Side-chain changes in a minibinder against a Lactococcus DUF956 family protein

Target sequence: MVESLNTVHDHVVDAVFISGFAKYGQIMVGDRAFEFFKNGNPNDHFAFRWSEIEKIEVEVHGEKVGRFFALILENHQKLRFSSNQTGPLMRVIRDRIGNEKIIKAPTFGRSLTKLFRKRRKS

Starting minibinder sequence: DLVDYIEALRARLEEIKERALAMVDHVDDPEERRYYRRLARLIEELKRADVREARRILREIMRASRKYDPNVYEFARVLLRFL

Here is the predicted structure of the unmutated complex.
């Protein structure tokens, strides 16, 4: 068994870690950490204790949770993921870190509007 | 300045492309998979386009993304207004 920080395994889902190259694997969440285990090489994994995660930005379409979300770490590093089970996953994570740390991600269009508004400030 | 705005736009386009390519091998629905493959190609074309071609490509991105990708649909619609 690949070593996990968690002693209680709340939820395991298939996911993609998006960092230049896509890495396909599984997210495991539990009592201590958010963990990602890459398919085919479980030693190629990473874990962040809940205390290391500042917030999670989740893509939402209307009232429906989308596939994409990002971990924002306390050091401001951003880790991007996709899963077809992001909704259920966020409900489990909410029970560990609190609802206030799971927020709606800004849309690509909203970010663009902010960029052009800053340019035109007068 | 203008260089900073162009670099920010290029970074956003690259993010959309990387996201699309990641989804090609992640989604099961062949029509949705085809959309992500097409989106990645359209983003590449957009990076090399003059303004007239960029408008045409953005309209195509809007058509392609309407069903599967409201975030990208909104992005294309917003960018069209600034071109």
């Amino acid at each position: 068994m690949v070593e996990s920080l968690n002693t209680v395994h709340d939820h395991v889902v298939d996911a993609v870690f998006i960092s230049g190259f896509a890495k396909y694997g599984q997210i495991m969440v539990g009592d201590r950490a958010f963990e990602f285990f890459k398919n085919g090489n479980p030693n190629d994994h990473f874990a962040f204790r809940w205390s290391e995660i500042e917030k999670i930005e989740v893509e939402v379409h209307g009232e429906k949770v989308g596939r994409f979300f990002a971990l924002i770490l306390e050091n401001h590093q951003k880790l991007r993921f996709s899963s077809n089970q992001t909704g259920p996953l966020m409900r489990v994570i909410r029970d560990r870190i609190g609802n206030e740390k799971i927020i709606k991600a800004p849309t690509f269009g909203r970010s663009l509007t902010k960029l052009f508004r800053k340019r035109r400030k007068s | 300045d203008l260089v900073d705005y162009i670099e920010a736009l290029r970074a956003r386009l690259e993010e959309i492309k990387e996201r699309a390519l990641a989804m090609v091998d992640h989604v099961d629905d062949p029509e949705e998979r085809r959309y992500y493959r097409r989106l990645a190609r359209l983003i590449e074309e957009l990076k090399r386009a003059d303004v007239r071609e960029a408008r045409r490509i953005l309209r195509e991105i809007m058509r392609a993304s309407r069903k599967y990708d409201p975030n990208v649909y909104e992005f294309a619609r917003v960018l069209l207004r600034f071109l």

The site combined a target helix carrying F108, L112, L115 and F116 with nearby strands and loops presenting I18, Y24, E59, R67, F68 and R80. The binder met it mainly through helices 1 and 4. Binder residues R12, E15, I16, R19, N71, V72 and F75 surrounded target F108, while binder E15 and R19 formed salt bridges to target R80 and E59, respectively. All structures and binding outcomes here were computed by a model, not measured.

The E15V + E32D + F75Y variant was predicted to bind far worse than the starting design. It had no reliable pose, so its contacts could not be read. Valine removed the charge that paired binder E15 with target R80, and tyrosine added a hydroxyl where F75 had rested on the nonpolar target residues F108 and L112. E32 had only grazed target R67. The first two changes seemed the likelier culprits, but neither was isolated.

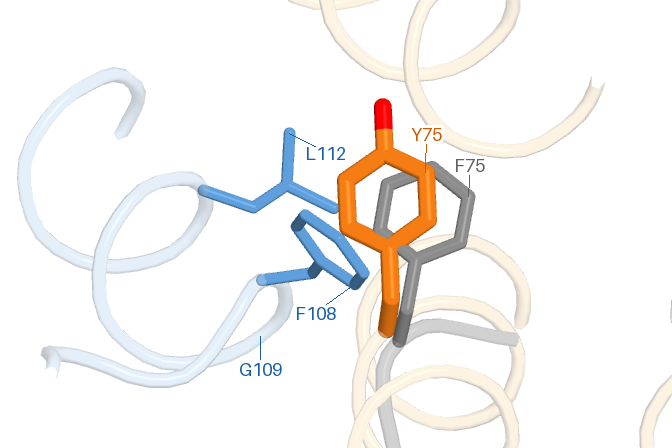
F75Y laid onto the earlier pose near target F108, G109 and L112, with the old side chain gray, the new one orange and target residues blue. Each close-up shows one of several predicted models, with close polar atoms joined by dashes; some don't hold up in repeat predictions, and the text doesn't count them.

Following V78Y, predicted binding was sharply reduced. The tyrosine still lay against target G109 and L112, as valine had, but the binder shifted. Its R19 gained target I18, while Y5 lost its packing and backbone hydrogen bond with target R119, and H26 lost target A15. The ring was probably too bulky for this close approach between helices.

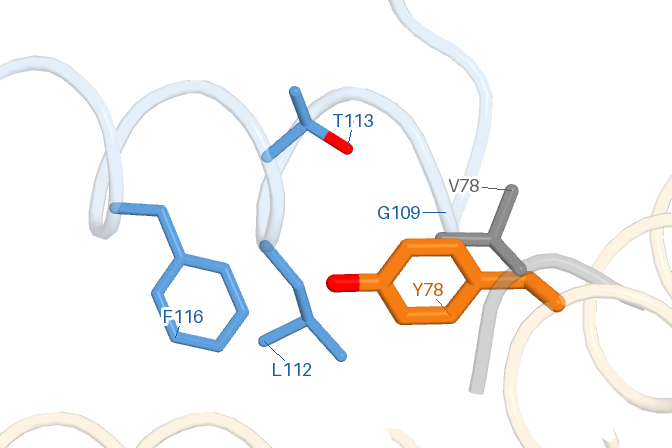
V78Y beside target G109, L112, T113 and F116.

Taken as a set, E18L + N71S + L79M gave far weaker predicted binding. The model could not place this variant with confidence. Binder N71 had hydrogen-bonded to target E59 and the backbone of F108, links that a shorter serine might not reach. L79 had packed against target L112 and F116, and E18 had made only glancing contact. The loss could not be assigned to any one substitution.

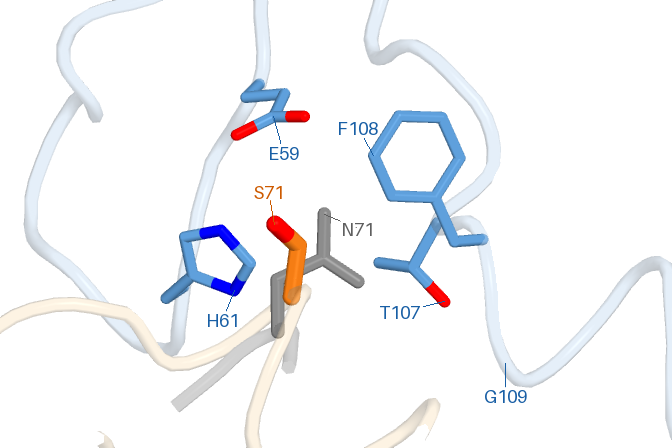
N71S with target E59, H61, T107, F108 and G109.

With M23Y + P70E + L79V, modelled binding was greatly diminished. Again no dependable pose emerged. Binder M23 had fitted against target R67, F68 and S82, P70 against H61, and L79 against L112 and F116. A rigid ring replacing flexible methionine, a new acid near target E59 and a shorter side chain at 79 could each have contributed.

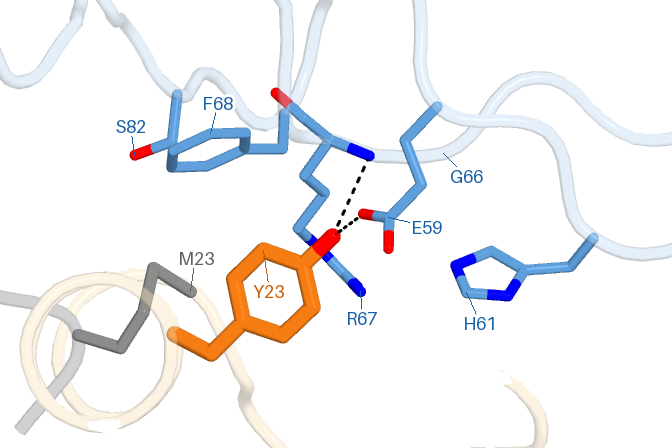
M23Y among target E59, H61, R67, F68 and S82.

The D25G variant, also built from the starting design, was predicted to be the stronger binder and became the best design so far. Aspartate had packed against target Y24, which glycine only brushed, so added contact did not explain the gain. Removing a charge from beside the aromatic ring, or freeing the backbone near the end of helix 1, may have helped.

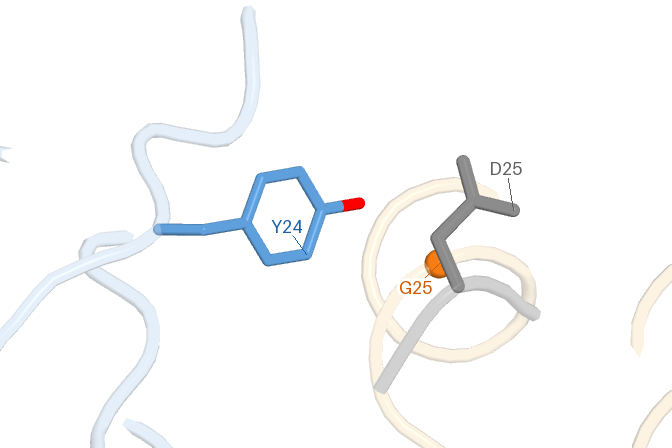
D25G next to target Y24.

With Y5E added, the complex was predicted to hold about as well as before, and the substitution was not kept. Binder Y5 had packed against target L115, K118 and R119 and hydrogen-bonded to the R119 backbone. Glutamate kept the packing on L115 and R119 and formed a salt bridge to R119. At this basic edge of the site, the ion pair apparently made up for the lost ring and hydrogen bond.

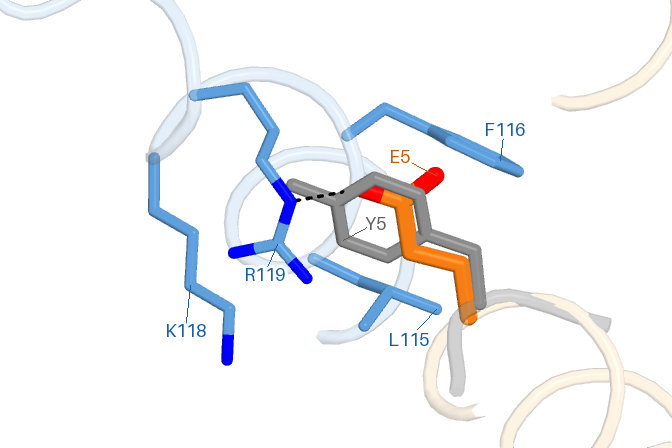
Y5E with target L115, F116, K118 and R119.

The Y36W + R52E + I57V variant was predicted to bind better, and all three substitutions joined D25G in the best design so far. On binder helix 2, Y36 had only skimmed target R67, whereas the larger tryptophan packed against target F68. Positions 52 and 57, on helix 3, had no consistent target contact before or after. The new aromatic packing was a plausible reason, although indirect effects from helix 3 could not be excluded.

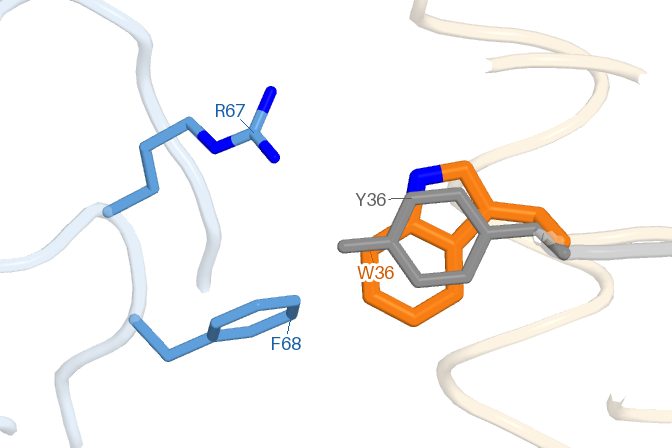
Y36W near target R67 and F68.

Following A8M + E18A + F82I, predicted binding fell steeply. No trustworthy pose was found. Binder A8 had sat against target L115, E18 had by now acquired a hydrogen bond to the backbone of target G20, and F82 had packed on target F116. The variant added bulk at the first spot, removed the hydrogen-bonding group at the second and lost an aromatic ring at the third, with no way to separate the effects.

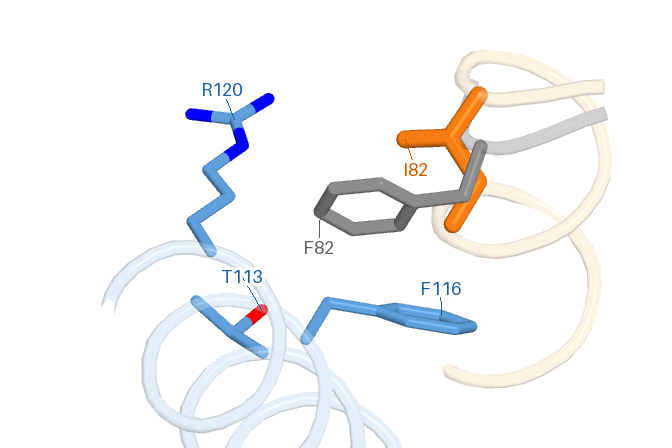
F82I laid onto the earlier pose, with target T113, F116 and R120.

Taken together, R12F + E32I + N71D were predicted to bind far less tightly than the best design so far. The binder's placement became uncertain. Aspartate at 71 could no longer donate asparagine's side-chain hydrogen bonds and would have put a negative charge beside target E59. Isoleucine removed the salt bridge that E32 now made with target R67, and a phenylalanine at 12 might have crowded target F108. Any of these could have mattered.

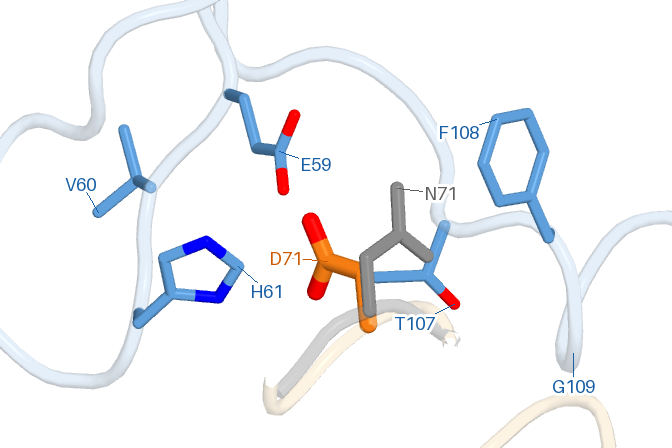
N71D laid onto the earlier pose, with target E59, H61, T107 and F108.

When A8L + W36Y + F75W was examined, predicted binding was essentially unaffected, and the set was not kept. Leucine at binder position 8 touched target L115 as alanine had. The restored tyrosine at 36 lost most of the contact with target F68, and tryptophan at 75 kept target F108 but lost L112. Larger nonpolar residues therefore seemed tolerable at 8 and 75, though gains and losses may have cancelled.

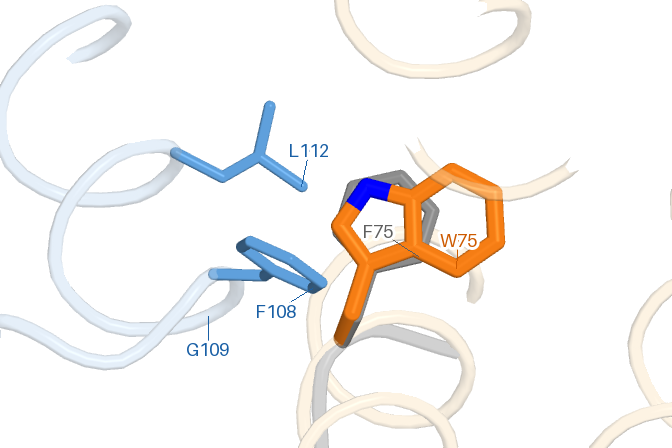
F75W with target F108, G109 and L112.

The F82G variant was built from the best design so far and was modelled as much the weaker binder. Phenylalanine had rested on target F116, whereas glycine merely grazed L112, and the pose moved. Binder E74, V78 and L79 lost their packing on target G109, L112 and F116, respectively. In this background, the ring apparently helped keep helix 4 seated.

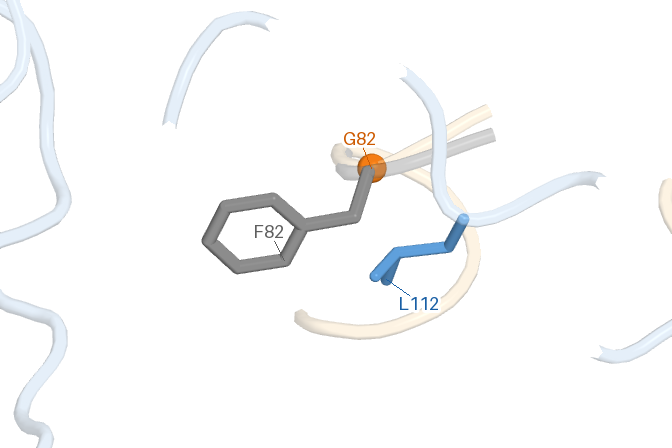
F82G near target L112, with the old binder laid onto the new pose.

Owing to E15K + G25S + V72L, the predicted complex weakened greatly. The model settled on no convincing pose. Lysine put a positive charge where binder E15 had paired with target R80, making repulsion a reasonable suspect. However, leucine also enlarged V72 against target F108, and serine replaced the glycine beside target Y24, so the charge reversal was not tested alone.

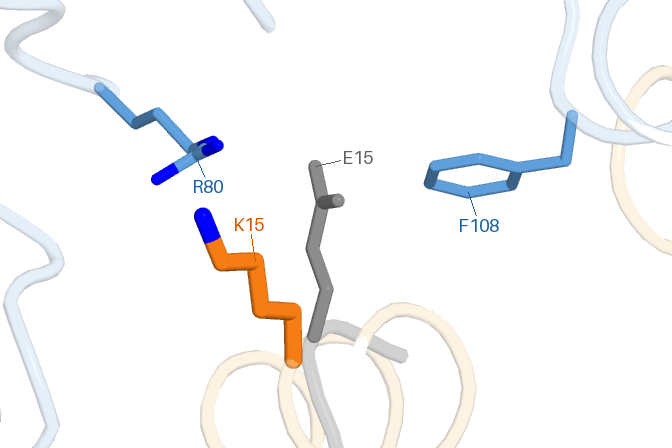
E15K laid onto the earlier pose beside target R80 and F108.

The E15N variant was predicted to bind far worse. This single substitution was enough to leave the pose unresolved. Binder E15 had packed on target R80 and F108 as well as forming the salt bridge, and asparagine is both shorter and neutral. Together with the valine and lysine variants, this suggested that the position needed glutamate's charge, its reach, or both.

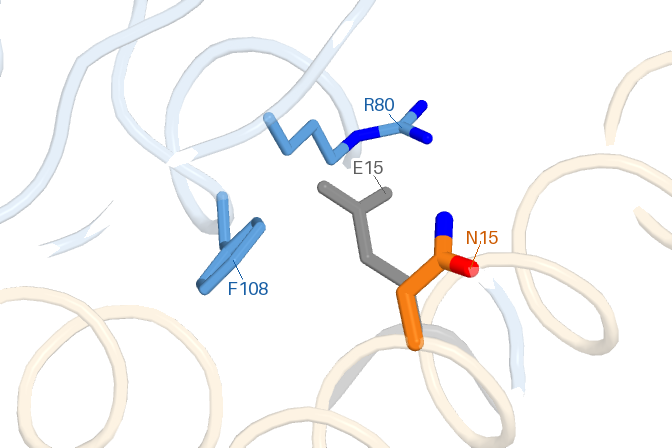
E15N laid onto the earlier pose beside target R80 and F108.

Following V72L, computed binding was greatly reduced. Valine had packed on target F108, but the larger leucine made no lasting target contact. Binder E15 and R19 also lost F108, and M23 lost target R67. New contacts from binder Y5 to target L112 and from H26 to target Y24 evidently did not compensate. Leucine's different shape probably disturbed the fit around F108.

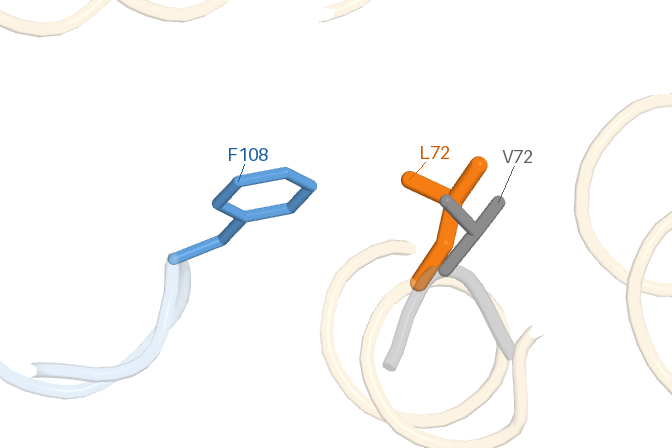
V72L beside target F108.

Taken alone, R12I was predicted to tighten binding, and it was carried into the best design so far. Both arginine and isoleucine packed on target F108, so the contact partner did not explain the difference. A compact hydrocarbon plausibly suited that ring better than a long, flexible side chain whose charge had no salt-bridge partner on the target.

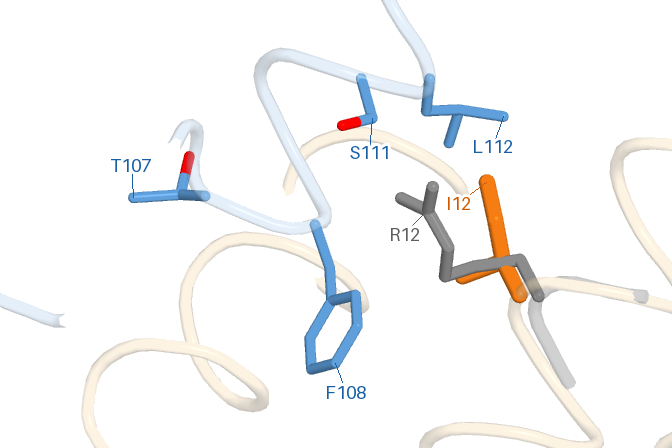
R12I with target T107, F108, S111 and L112.

F82G was then examined in the design carrying I12. Predicted binding was about unchanged, and the substitution was not kept. Packing on target F116 dwindled to a light touch, but this time the pose held. Since the two backgrounds differed only by R12I, a better fit around target F108 may have made the binder less dependent on F82.

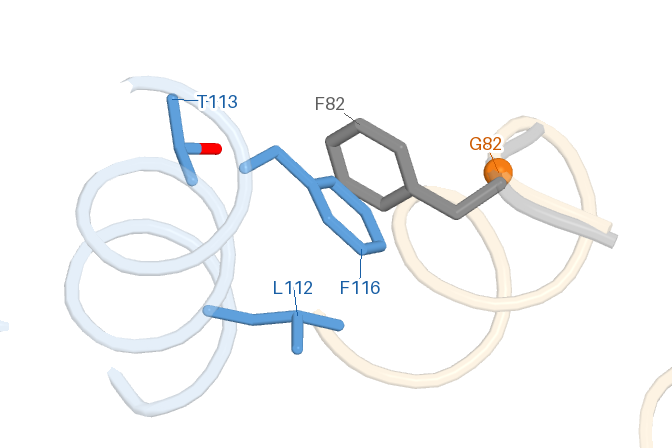
F82G with target L112, T113 and F116.

The E74D variant, built from the best design so far, was predicted to be neither stronger nor weaker and was set aside. Binder E74 had hydrogen-bonded to target T107 and packed against T107 and G109, which the shorter aspartate scarcely reached. Meanwhile binder I12 gained target S111 and H26 gained target Y24. Either the hydrogen bond contributed little or these contacts offset its loss.

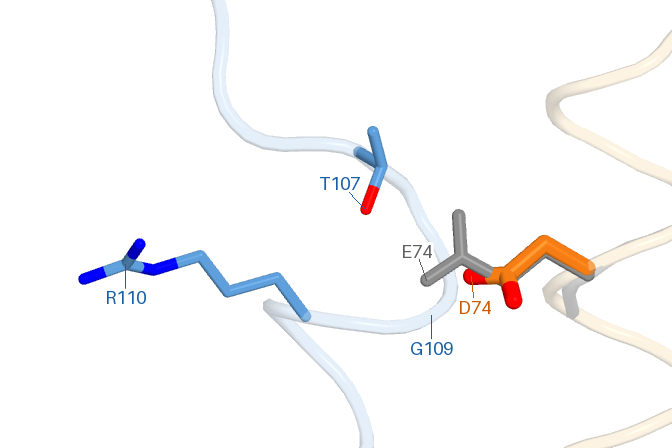
E74D near target T107, G109 and R110.

With H26F + K47M + N71S, the complex was predicted to stay about as stable, and these substitutions were not kept. Binder H26 had touched target V16, while phenylalanine spread across target D14, A15, V16, Y24 and S83. Serine at 71 lost the hydrogen bonds to target E59 and F108, and binder E74 lost its packing on target T107 and G109. Position 47 stayed clear of the target. The broader packing at 26 may have balanced the losses, but either way N71 was replaceable in this combination.

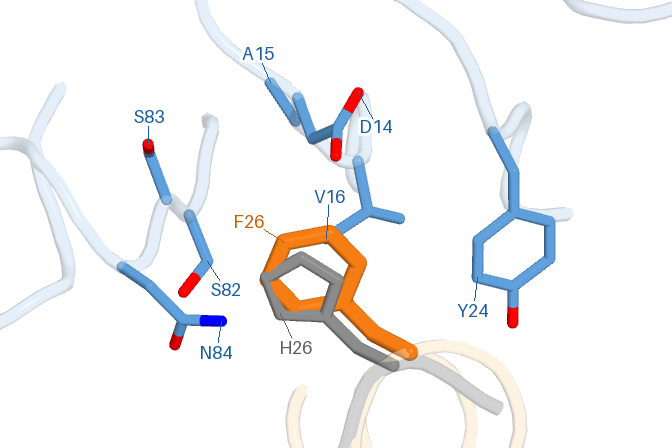
H26F with target D14, A15, V16, Y24 and S83.

The best design overall carried R12I + D25G + Y36W + R52E + I57V. It was predicted to bind far better than the start, with a confidently modelled interface.

Final sequence: DLVDYIEALRAILEEIKERALAMVGHVDDPEERRYWRRLARLIEELKRADVEEARRVLREIMRASRKYDPNVYEFARVLLRFL

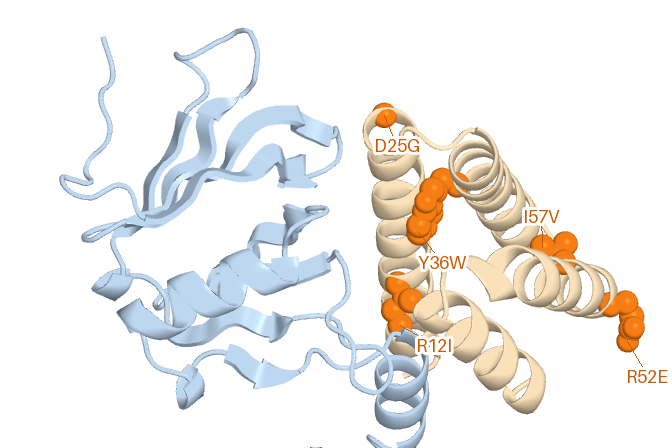
The final complex, with the target pale blue, the binder pale orange and side chains that differ from the start shown as orange spheres.

For this target, the predictions favored a close, mostly nonpolar fit around F108, supplied by binder I12, I16, V72 and F75 and continued along the target helix by V78, L79 and F82. Isoleucine was preferred to arginine at 12. Valine suited 72 and 78, where leucine and tyrosine, respectively, were changes to avoid. The ring at 82 mattered before I12 was present and was dispensable afterward.

Among the binder's polar residues, the predictions most clearly favored glutamate at 15, facing target R80, since every variant that replaced it fared far worse. Binder R19 and N71 both engaged target E59, although R19 was never varied and serine at 71 was tolerated in one combination. Around the edge, glycine was favored over aspartate at 25, and tryptophan at 36, against target F68, was part of a favorable set. Positions 5 and 74 accepted the acidic replacements tried, and 8 and 26 took larger nonpolar residues within combinations, all without a net predicted gain.